User: What chemical problem does this site on a YCII-related domain-containing protein from Alphaproteobacteria pose for a nanobody?
Target: MALTAKYLFIVSMDVEPEYEDLFNDVYDREHVPNICKVPGVITAYRLKLEEAELSVGSRAANKSAETPQKYMAIYELERADIPGSDAWAAQAEIGLWSTKVRPHTLNRRHELRKIL
Starting nanobody: QVQLVESGGGSVQAGGSLRLSCAASGTDVRLYVMGWFRQAPGKEREGVAALSTMFGTTYYADSVKGRFTVSLDNAKNTVYLQMNSLKPEDTALYYCAATDTLGVRKFRPKSYDYWGQGTQVTVSA

Predicted starting complex, target first:
Amino acid sequence: MALTAKYLFIVSMDVEPEYEDLFNDVYDREHVPNICKVPGVITAYRLKLEEAELSVGSRAANKSAETPQKYMAIYELERADIPGSDAWAAQAEIGLWSTKVRPHTLNRRHELRKIL
Amino acid sequence: QVQLVESGGGSVQAGGSLRLSCAASGTDVRLYVMGWFRQAPGKEREGVAALSTMFGTTYYADSVKGRFTVSLDNAKNTVYLQMNSLKPEDTALYYCAATDTLGVRKFRPKSYDYWGQGTQVTVSA
């Protein structure tokens, strides 16, 4: 139930082209499942920037001078402090993400939002 | 590029206080996990305190809880470590560190990407 989530932790990034297949594979098979084991993480979504033109507001999406990152993960959380927890850090460190993938990521951005 | 400069170290008698400063440039400290570490001669670098502004959390090693306080001055882009009730065993070179990996183990030196040069704290008996 999405109604139990109170916060979204949003992580956006690009990846070096040579590592893109590894990035997606490790993120989907290993990293997201591990983070979802952290108490208070309800679910996660992995997203890729869609380059369709949007007509709302008469602006071409993704044509701004500051191009949005190609990849995003959104985590639904019960509490705002979960990503700073020891439990999160322990799971994030497991496997190939921290050593083989993250060093090849670029333009990382983090956001924490409260669901109103 | 992110640069960190520590200041405020010095010599003090046991029971005294010092405040260390970590001035950051090239970034906004609110987007980072900021950590304080120390290293005594012949010992490994150990975590002392950390601040994650985004999550509203502070972290302290058991050996300094209740004596040390980490804080932030947004206007000066500076993180402080207030050290009270200092003991001779607090004598060390103190470092400020930063990482934009927000879900890290706060007291592992390898979690941090940027480091200052260190400021010496000496506590005499």
């Amino acid at each position: 139930m999405a109604l139990t989530a109170k916060y979204l932790f949003i992580v956006s990034m690009d990846v070096e082209p040579e590592y893109e297949d590894l990035f997606n594979d490790v993120y989907d098979r290993e990293h997201v499942p591990n983070i979802c084991k952290v108490p208070g993480v309800i679910t996660a979504y992995r997203l890729k920037l869609e380059e369709a033109e949007l007509s709302v507001g008469s602006r071409a999406a993704n044509k701004s001078a500051e191009t949005p990152q190609k990849y995003m993960a959104i985590y639904e959380l019960e509490r705002a402090d979960i990503p700073g927890s020891d439990a999160w850090a322990a799971q994030a460190e497991i496997g190939l993400w921290s050593t083989k993938v993250r060093p090849h990521t670029l333009n990382r951005r983090h956001e924490l939002r409260k669901i109103l | 590029q992110v640069q960190l400069v520590e200041s405020g170290g010095g010599s003090v008698q046991a029971g005294g206080s010092l405040r260390l400063s970590c001035a950051a440039s090239g970034t906004d400290v609110r987007l980072y996990v900021m950590g304080w570490f120390r290293q005594a001669p012949g010992k490994e670098r150990e975590g002392v305190a950390a601040l994650s502004t985004m999550f509203g959390t502070t972290y302290y090693a058991d050996s300094v809880k209740g004596r040390f306080t980490v804080s932030l001055d947004n206007a000066k882009n500076t993180v402080y470590l207030q050290m009270n009730s200092l003991k001779p065993e607090d004598t060390a070179l103190y470092y400020c560190a930063a990482t934009d990996t927000l879900g890290v183990r706060k007291f592992r030196p390898k979690s941090y990407d940027y480091w200052g040069q260190g400021t010496q704290v000496t506590v005499s008996a």

Expert: The binder must match nonpolar surface and charges of both signs across a helix and neighbouring strands and loops. Target F9, P83, A89 and A90 offer hydrophobic contact, R102 and R108 are positive, and E93 is negative. All structures and outcomes here are computed, not measured. Numbering is sequential along each chain, with no antibody scheme. Replacements are always in the binder, and the reference is the best design so far.

User: In CDR3, T101 hydrogen-bonds to target R102, L102 lies against target H110, and G103 grazes target P83, W88, A89 and A92. Which way does binding move with T101V+L102M+G103H?

Expert: Downward, most likely. No reliable pose emerges. Valine cannot form threonine's side-chain hydrogen bond and histidine may crowd the helix, but the effects cannot be separated.

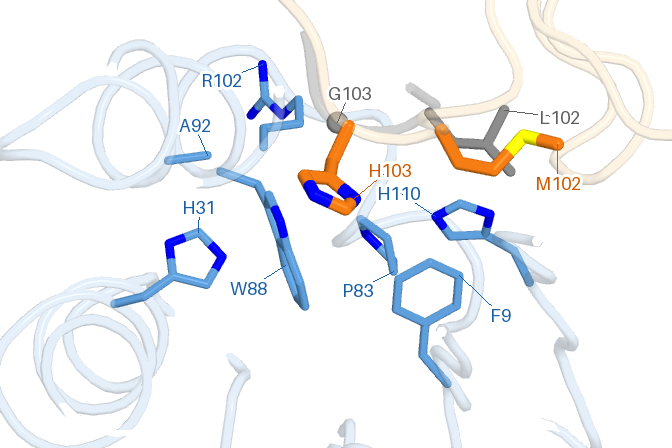
G103H and L102M near target P83, W88 and H110, with old side chains gray, new ones orange and target residues blue. Throughout, dashed lines are the polar contacts of just the one model drawn; a bond that most other predictions lack is treated as absent in the text.

User: M54 in CDR2 contacts target H110 and L112, V104 brushes target A89, and binder R108 pairs with target E93. What happens with M54L+V104M+R108Y?

Expert: Predicted binding decreases, and the binder's placement is uncertain. Losing the charge opposite E93 is one possible cause among three.

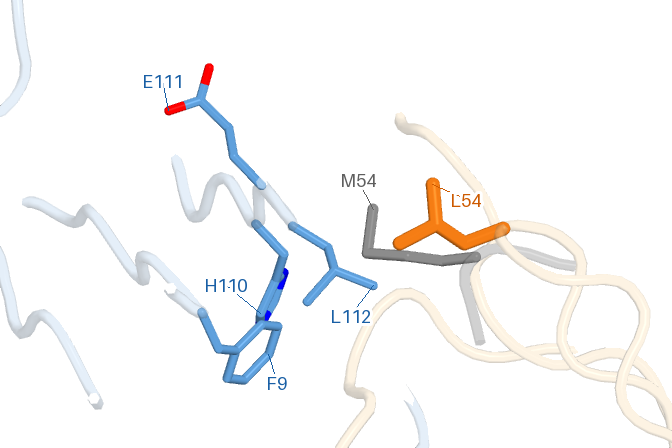
M54L, overlaid on the earlier pose, near target F9, H110 and L112.

User: Does G103W alone, at the glycine skimming target P83 and W88, give a stronger partner?

Expert: No, a weaker one is predicted, without a dependable pose. The loop probably runs too close to the target for a bulky ring, or needs glycine's backbone freedom.

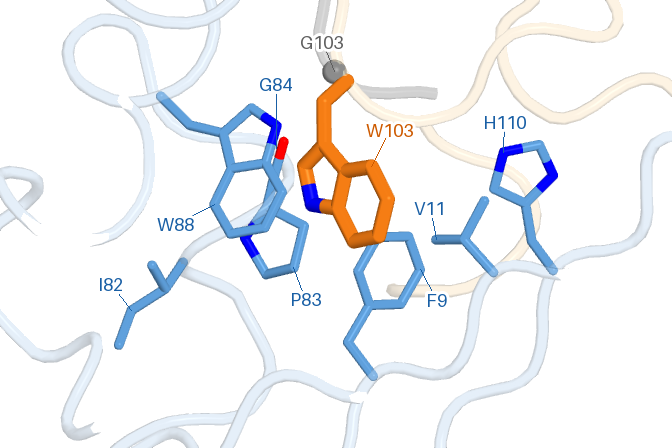
G103W, overlaid on the earlier pose, near target P83 and W88.

User: L102 touches target H110. Where does L102V land relative to the reference?

Expert: Above it in the predictions, so it becomes the reference. V102 keeps H110 and adds target F9 and P83. The shorter, branched side chain seems to nestle among these rings better than leucine does.

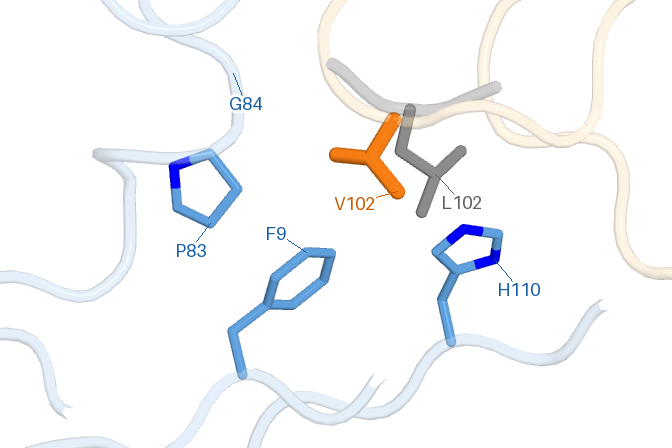
L102V beside target F9, P83 and H110.

User: D113 in CDR3 forms salt bridges with target R102 and R108. Does D113K help or hurt?

Expert: It hurts predicted binding. K113 only grazes target T105, both bridges vanish, and binder Y32 loses target H110. A positive charge is probably unwelcome beside two arginines.

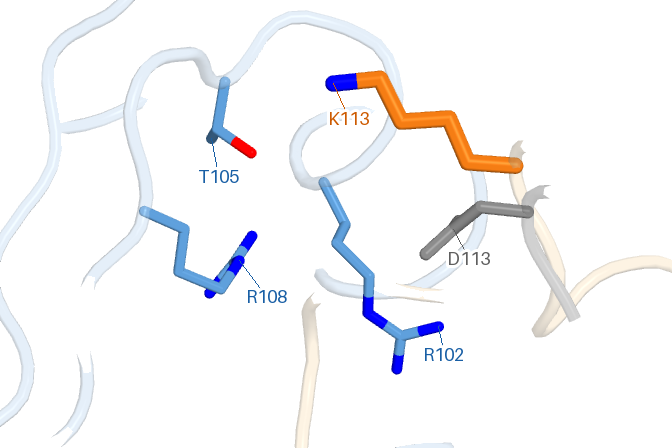
D113K beside target R102, T105 and R108.

User: T101 hydrogen-bonds to target R102. How would you characterise T101D?

Expert: Favourable: modelled binding improves, and the replacement is kept. D101 forms a salt bridge with that arginine and contacts target H110, although binder D100 gives up its own bridge to R102. Extra negative charge plausibly suits this basic patch.

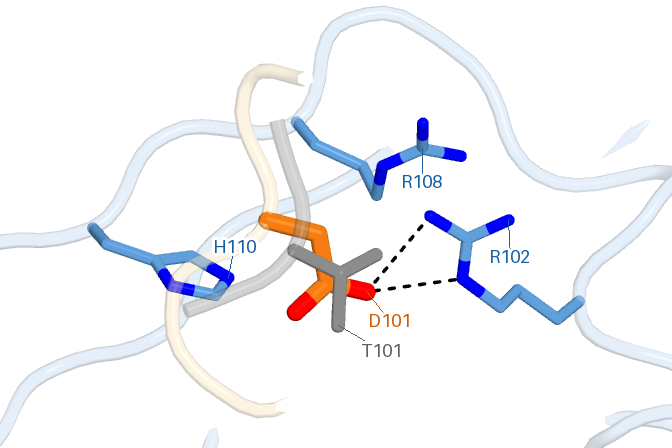
T101D beside target R102, R108 and H110.

User: Binder R105 rests on target A90 and forms a salt bridge with E93. If the reference acquires R105F, which way does binding go?

Expert: Upward, most likely, making this the new reference. F105 loses the bridge but covers target D86, A89, A90 and E93. Alanines leave a helix face flat and nonpolar, so a ring lying there may be worth more than an ion pair competing with water.

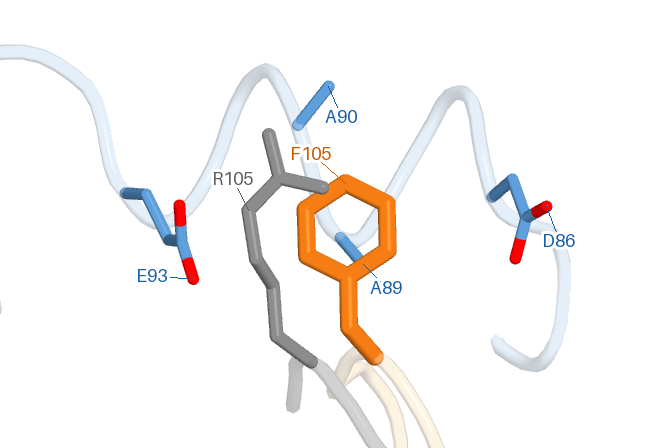
R105F beside target D86, A89, A90 and E93.

User: D101 pairs with target R102, binder R108 pairs with target E93, and K110 brushes that glutamate. What follows from D101I+R108D+K110Q?

Expert: Predicted binding drops sharply. I101 touches target R102 and R108 without balancing their charge, while binder D108 and Q110 make no lasting contact. Removing salt bridges in both regions probably explains it, though each one's share is unknown.

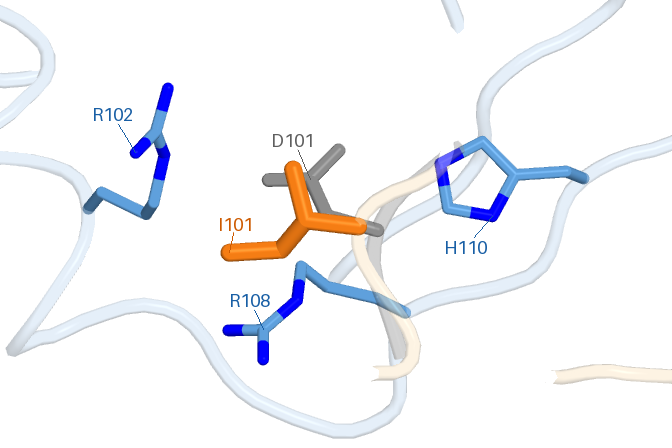
D101I beside target R102, R108 and H110.

User: V102 sits among target F9, P83 and H110. Does V102K make a stronger partner?

Expert: No, a far weaker one is expected, and no trustworthy pose is found. Lysine would likely force a long, charged side chain into a small, largely nonpolar space.

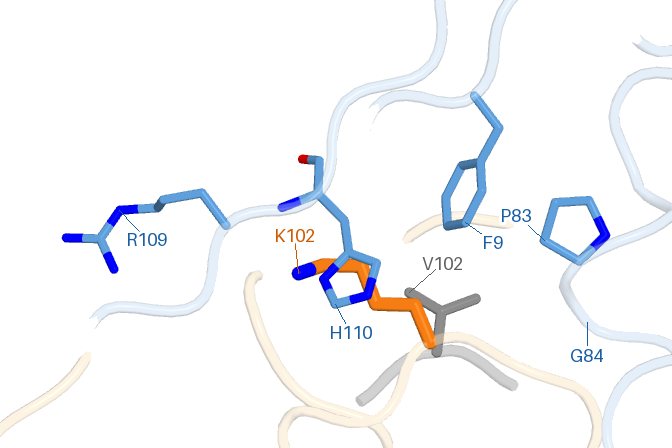
V102K, overlaid on the earlier pose, near target F9, P83 and H110.

User: F55 in CDR2 contacts target A80, D81, P83 and G84. T99 hydrogen-bonds to target R102, and binder R108 pairs with target E93. Where does F55Y+T99S+R108K land?

Expert: Above the reference, by prediction, and all three carry forward. Y55 hydrogen-bonds to the target A80 backbone and reaches L112, S99 hardly meets target R102, and K108 keeps the E93 bridge. Tyrosine's hydroxyl may anchor the ring, but its contribution is not isolated.

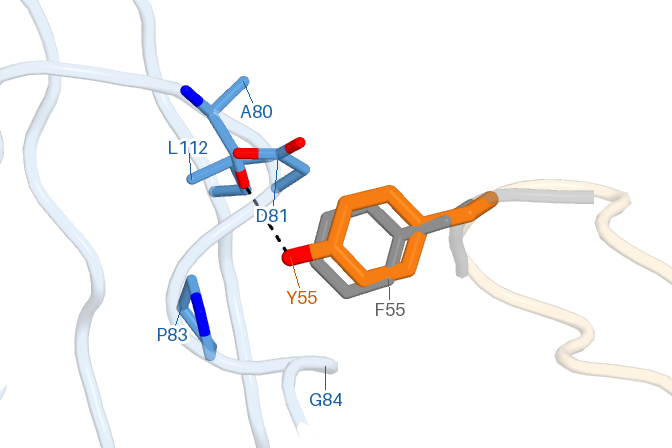
F55Y beside target A80, D81, P83 and L112.

User: G103 and V104 lightly touch the target helix around A89, and D113 pairs with target R102. Does G103A+V104G+D113G help or hurt?

Expert: It hurts badly in the model, leaving no credible pose. Shifting the glycine could reshape the loop, and removing the aspartate sacrifices a charge partner. Either might be responsible.

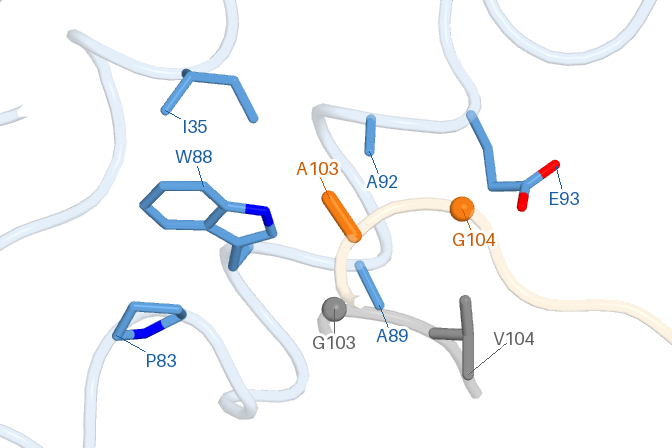
G103A and V104G near target P83, W88, A89 and A92.

User: V102 contacts target F9, P83 and H110, and its backbone hydrogen-bonds to H110. What is the effect of V102F?

Expert: Very unfavourable: computed binding suffers greatly. F102 holds H110 but loses F9 and P83, and binder Y32 and Y55 lose hydrogen bonds to the target backbone. The ring seems too large to seat, disturbing the neighbouring loops.

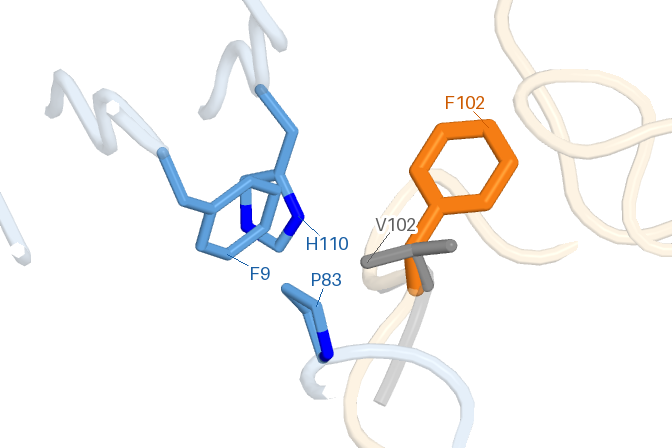
V102F beside target F9, P83 and H110.

User: R30 in CDR1 lies against the like-charged target R109, Y55 bonds to target A80, and F105 covers the helix. Which direction does R30N+Y55F+F105A take binding?

Expert: Downward, most likely. N30 only skims the target, F55 lacks the hydrogen bond, and A105 retains just target E93. Lost helix coverage and the missing hydroxyl are both plausible causes.

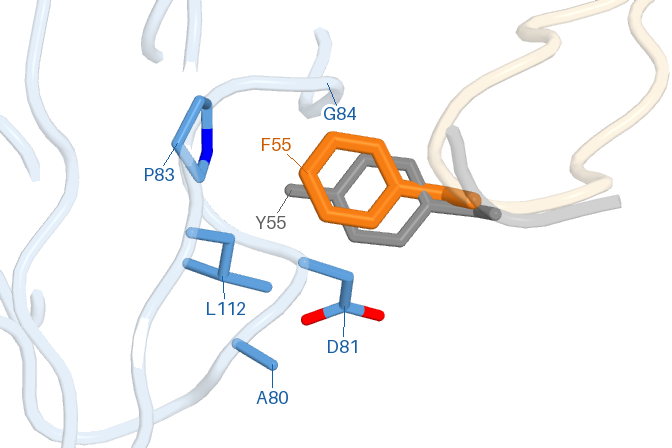
Y55F beside target A80, D81, P83 and G84.

User: R30 touches target R109, Y32 hydrogen-bonds to the target H110 backbone, and F105 spans target D86 to E93. What happens with R30L+Y32W+F105L?

Expert: Predicted binding decreases steeply. L30 has no stable contact, W32 touches H110 without the hydrogen bond, and L105 reaches only A89 and E93. Binder M54 also loses several contacts, suggesting a broadly loosened fit.

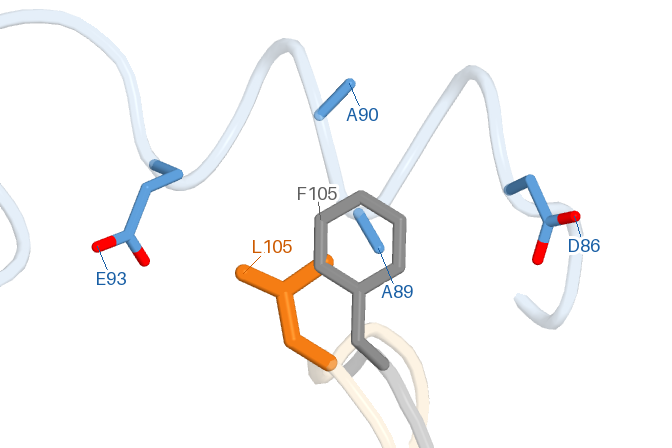
F105L beside target D86, A89, A90 and E93.

User: With binder R30 so close to the positive target R109, does R30Q alone give a stronger partner?

Expert: No, a roughly equivalent one is predicted, so the reference stays. Q30 just brushes target R108. Relief from repulsion may offset the lost contact, or the position may matter little.

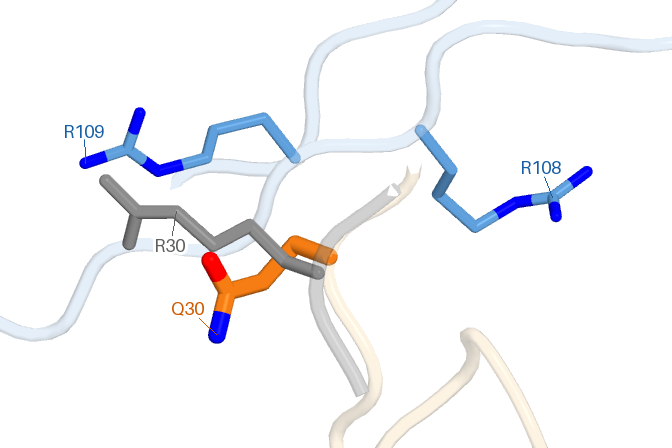
R30Q beside target R108 and R109.

User: Where does V102Y land, replacing the valine among target F9, P83 and H110?

Expert: Far below the reference in the predictions, with no convincing pose. As with phenylalanine, size is the likely obstacle, and the hydroxyl would also need a polar partner.

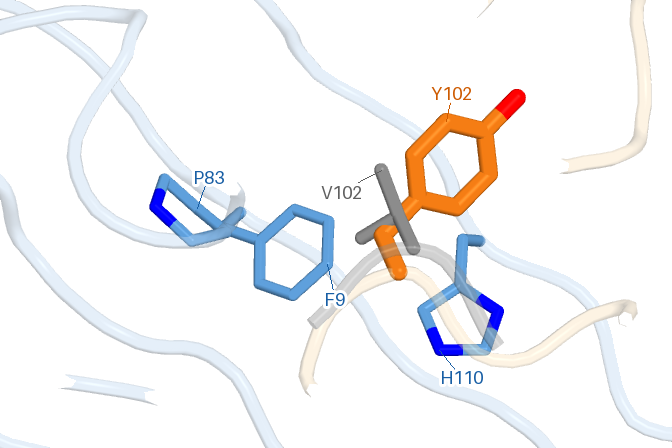
V102Y, overlaid on the earlier pose, near target F9, P83 and H110.

User: F105 lies across target D86, A89, A90 and E93. Does F105R help or hurt?

Expert: It hurts modelled binding. R105 regains the E93 salt bridge but loses D86 and A89. This mirrors the R105F candidate and supports the inference that covering the helix matters more here than pairing charges.

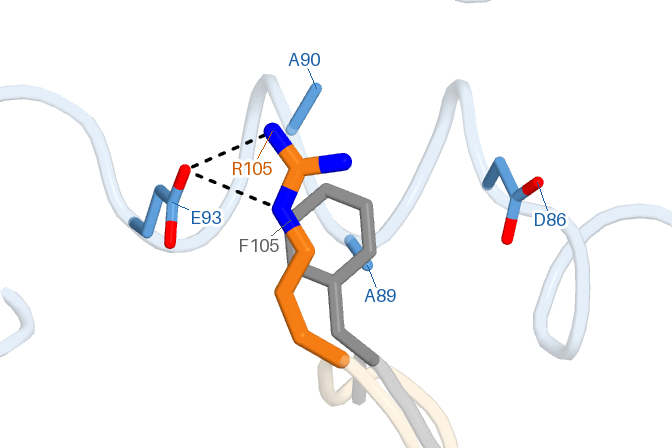
F105R beside target D86, A89, A90 and E93.

User: Which design is best overall?

Expert: The one carrying F55Y+T99S+T101D+L102V+R105F+R108K. Its predicted binding is far better than the starting nanobody's, and its interface is modelled with confidence.
Final nanobody: QVQLVESGGGSVQAGGSLRLSCAASGTDVRLYVMGWFRQAPGKEREGVAALSTMYGTTYYADSVKGRFTVSLDNAKNTVYLQMNSLKPEDTALYYCAASDDVGVFKFKPKSYDYWGQGTQVTVSA

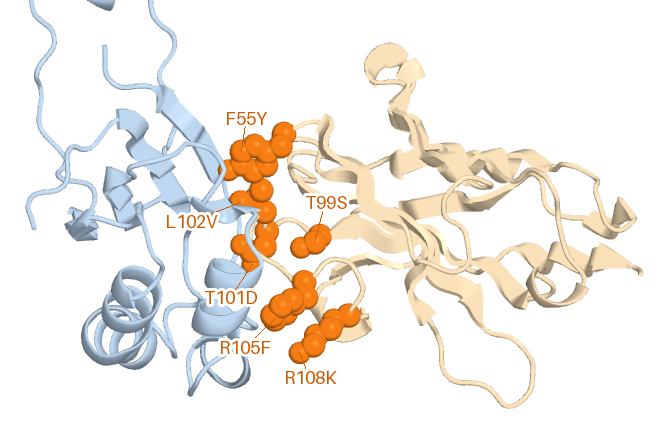
The whole final complex, with the target pale blue, the binder pale orange and side chains that differ from the start as orange spheres.

User: What does this target want from a binder?

Expert: The predictions favor a small, branched hydrophobe at binder 102, between target F9, P83 and H110, followed by glycine at 103. They favor an aromatic ring at 105 over the helix alanines, and aspartates at 101 and 113 which, with D100, meet the target's R102 and R108 patch.

The best design also has lysine at 108 opposite target E93, M54 against the target strands, and tyrosines at 32 and 55 bonded to the target backbone, though no candidate changes these singly.

The predictions argue against aromatic rings or lysine at binder 102, bulk at 103, positive charge at 113, and trading the ring at 105 for a salt bridge.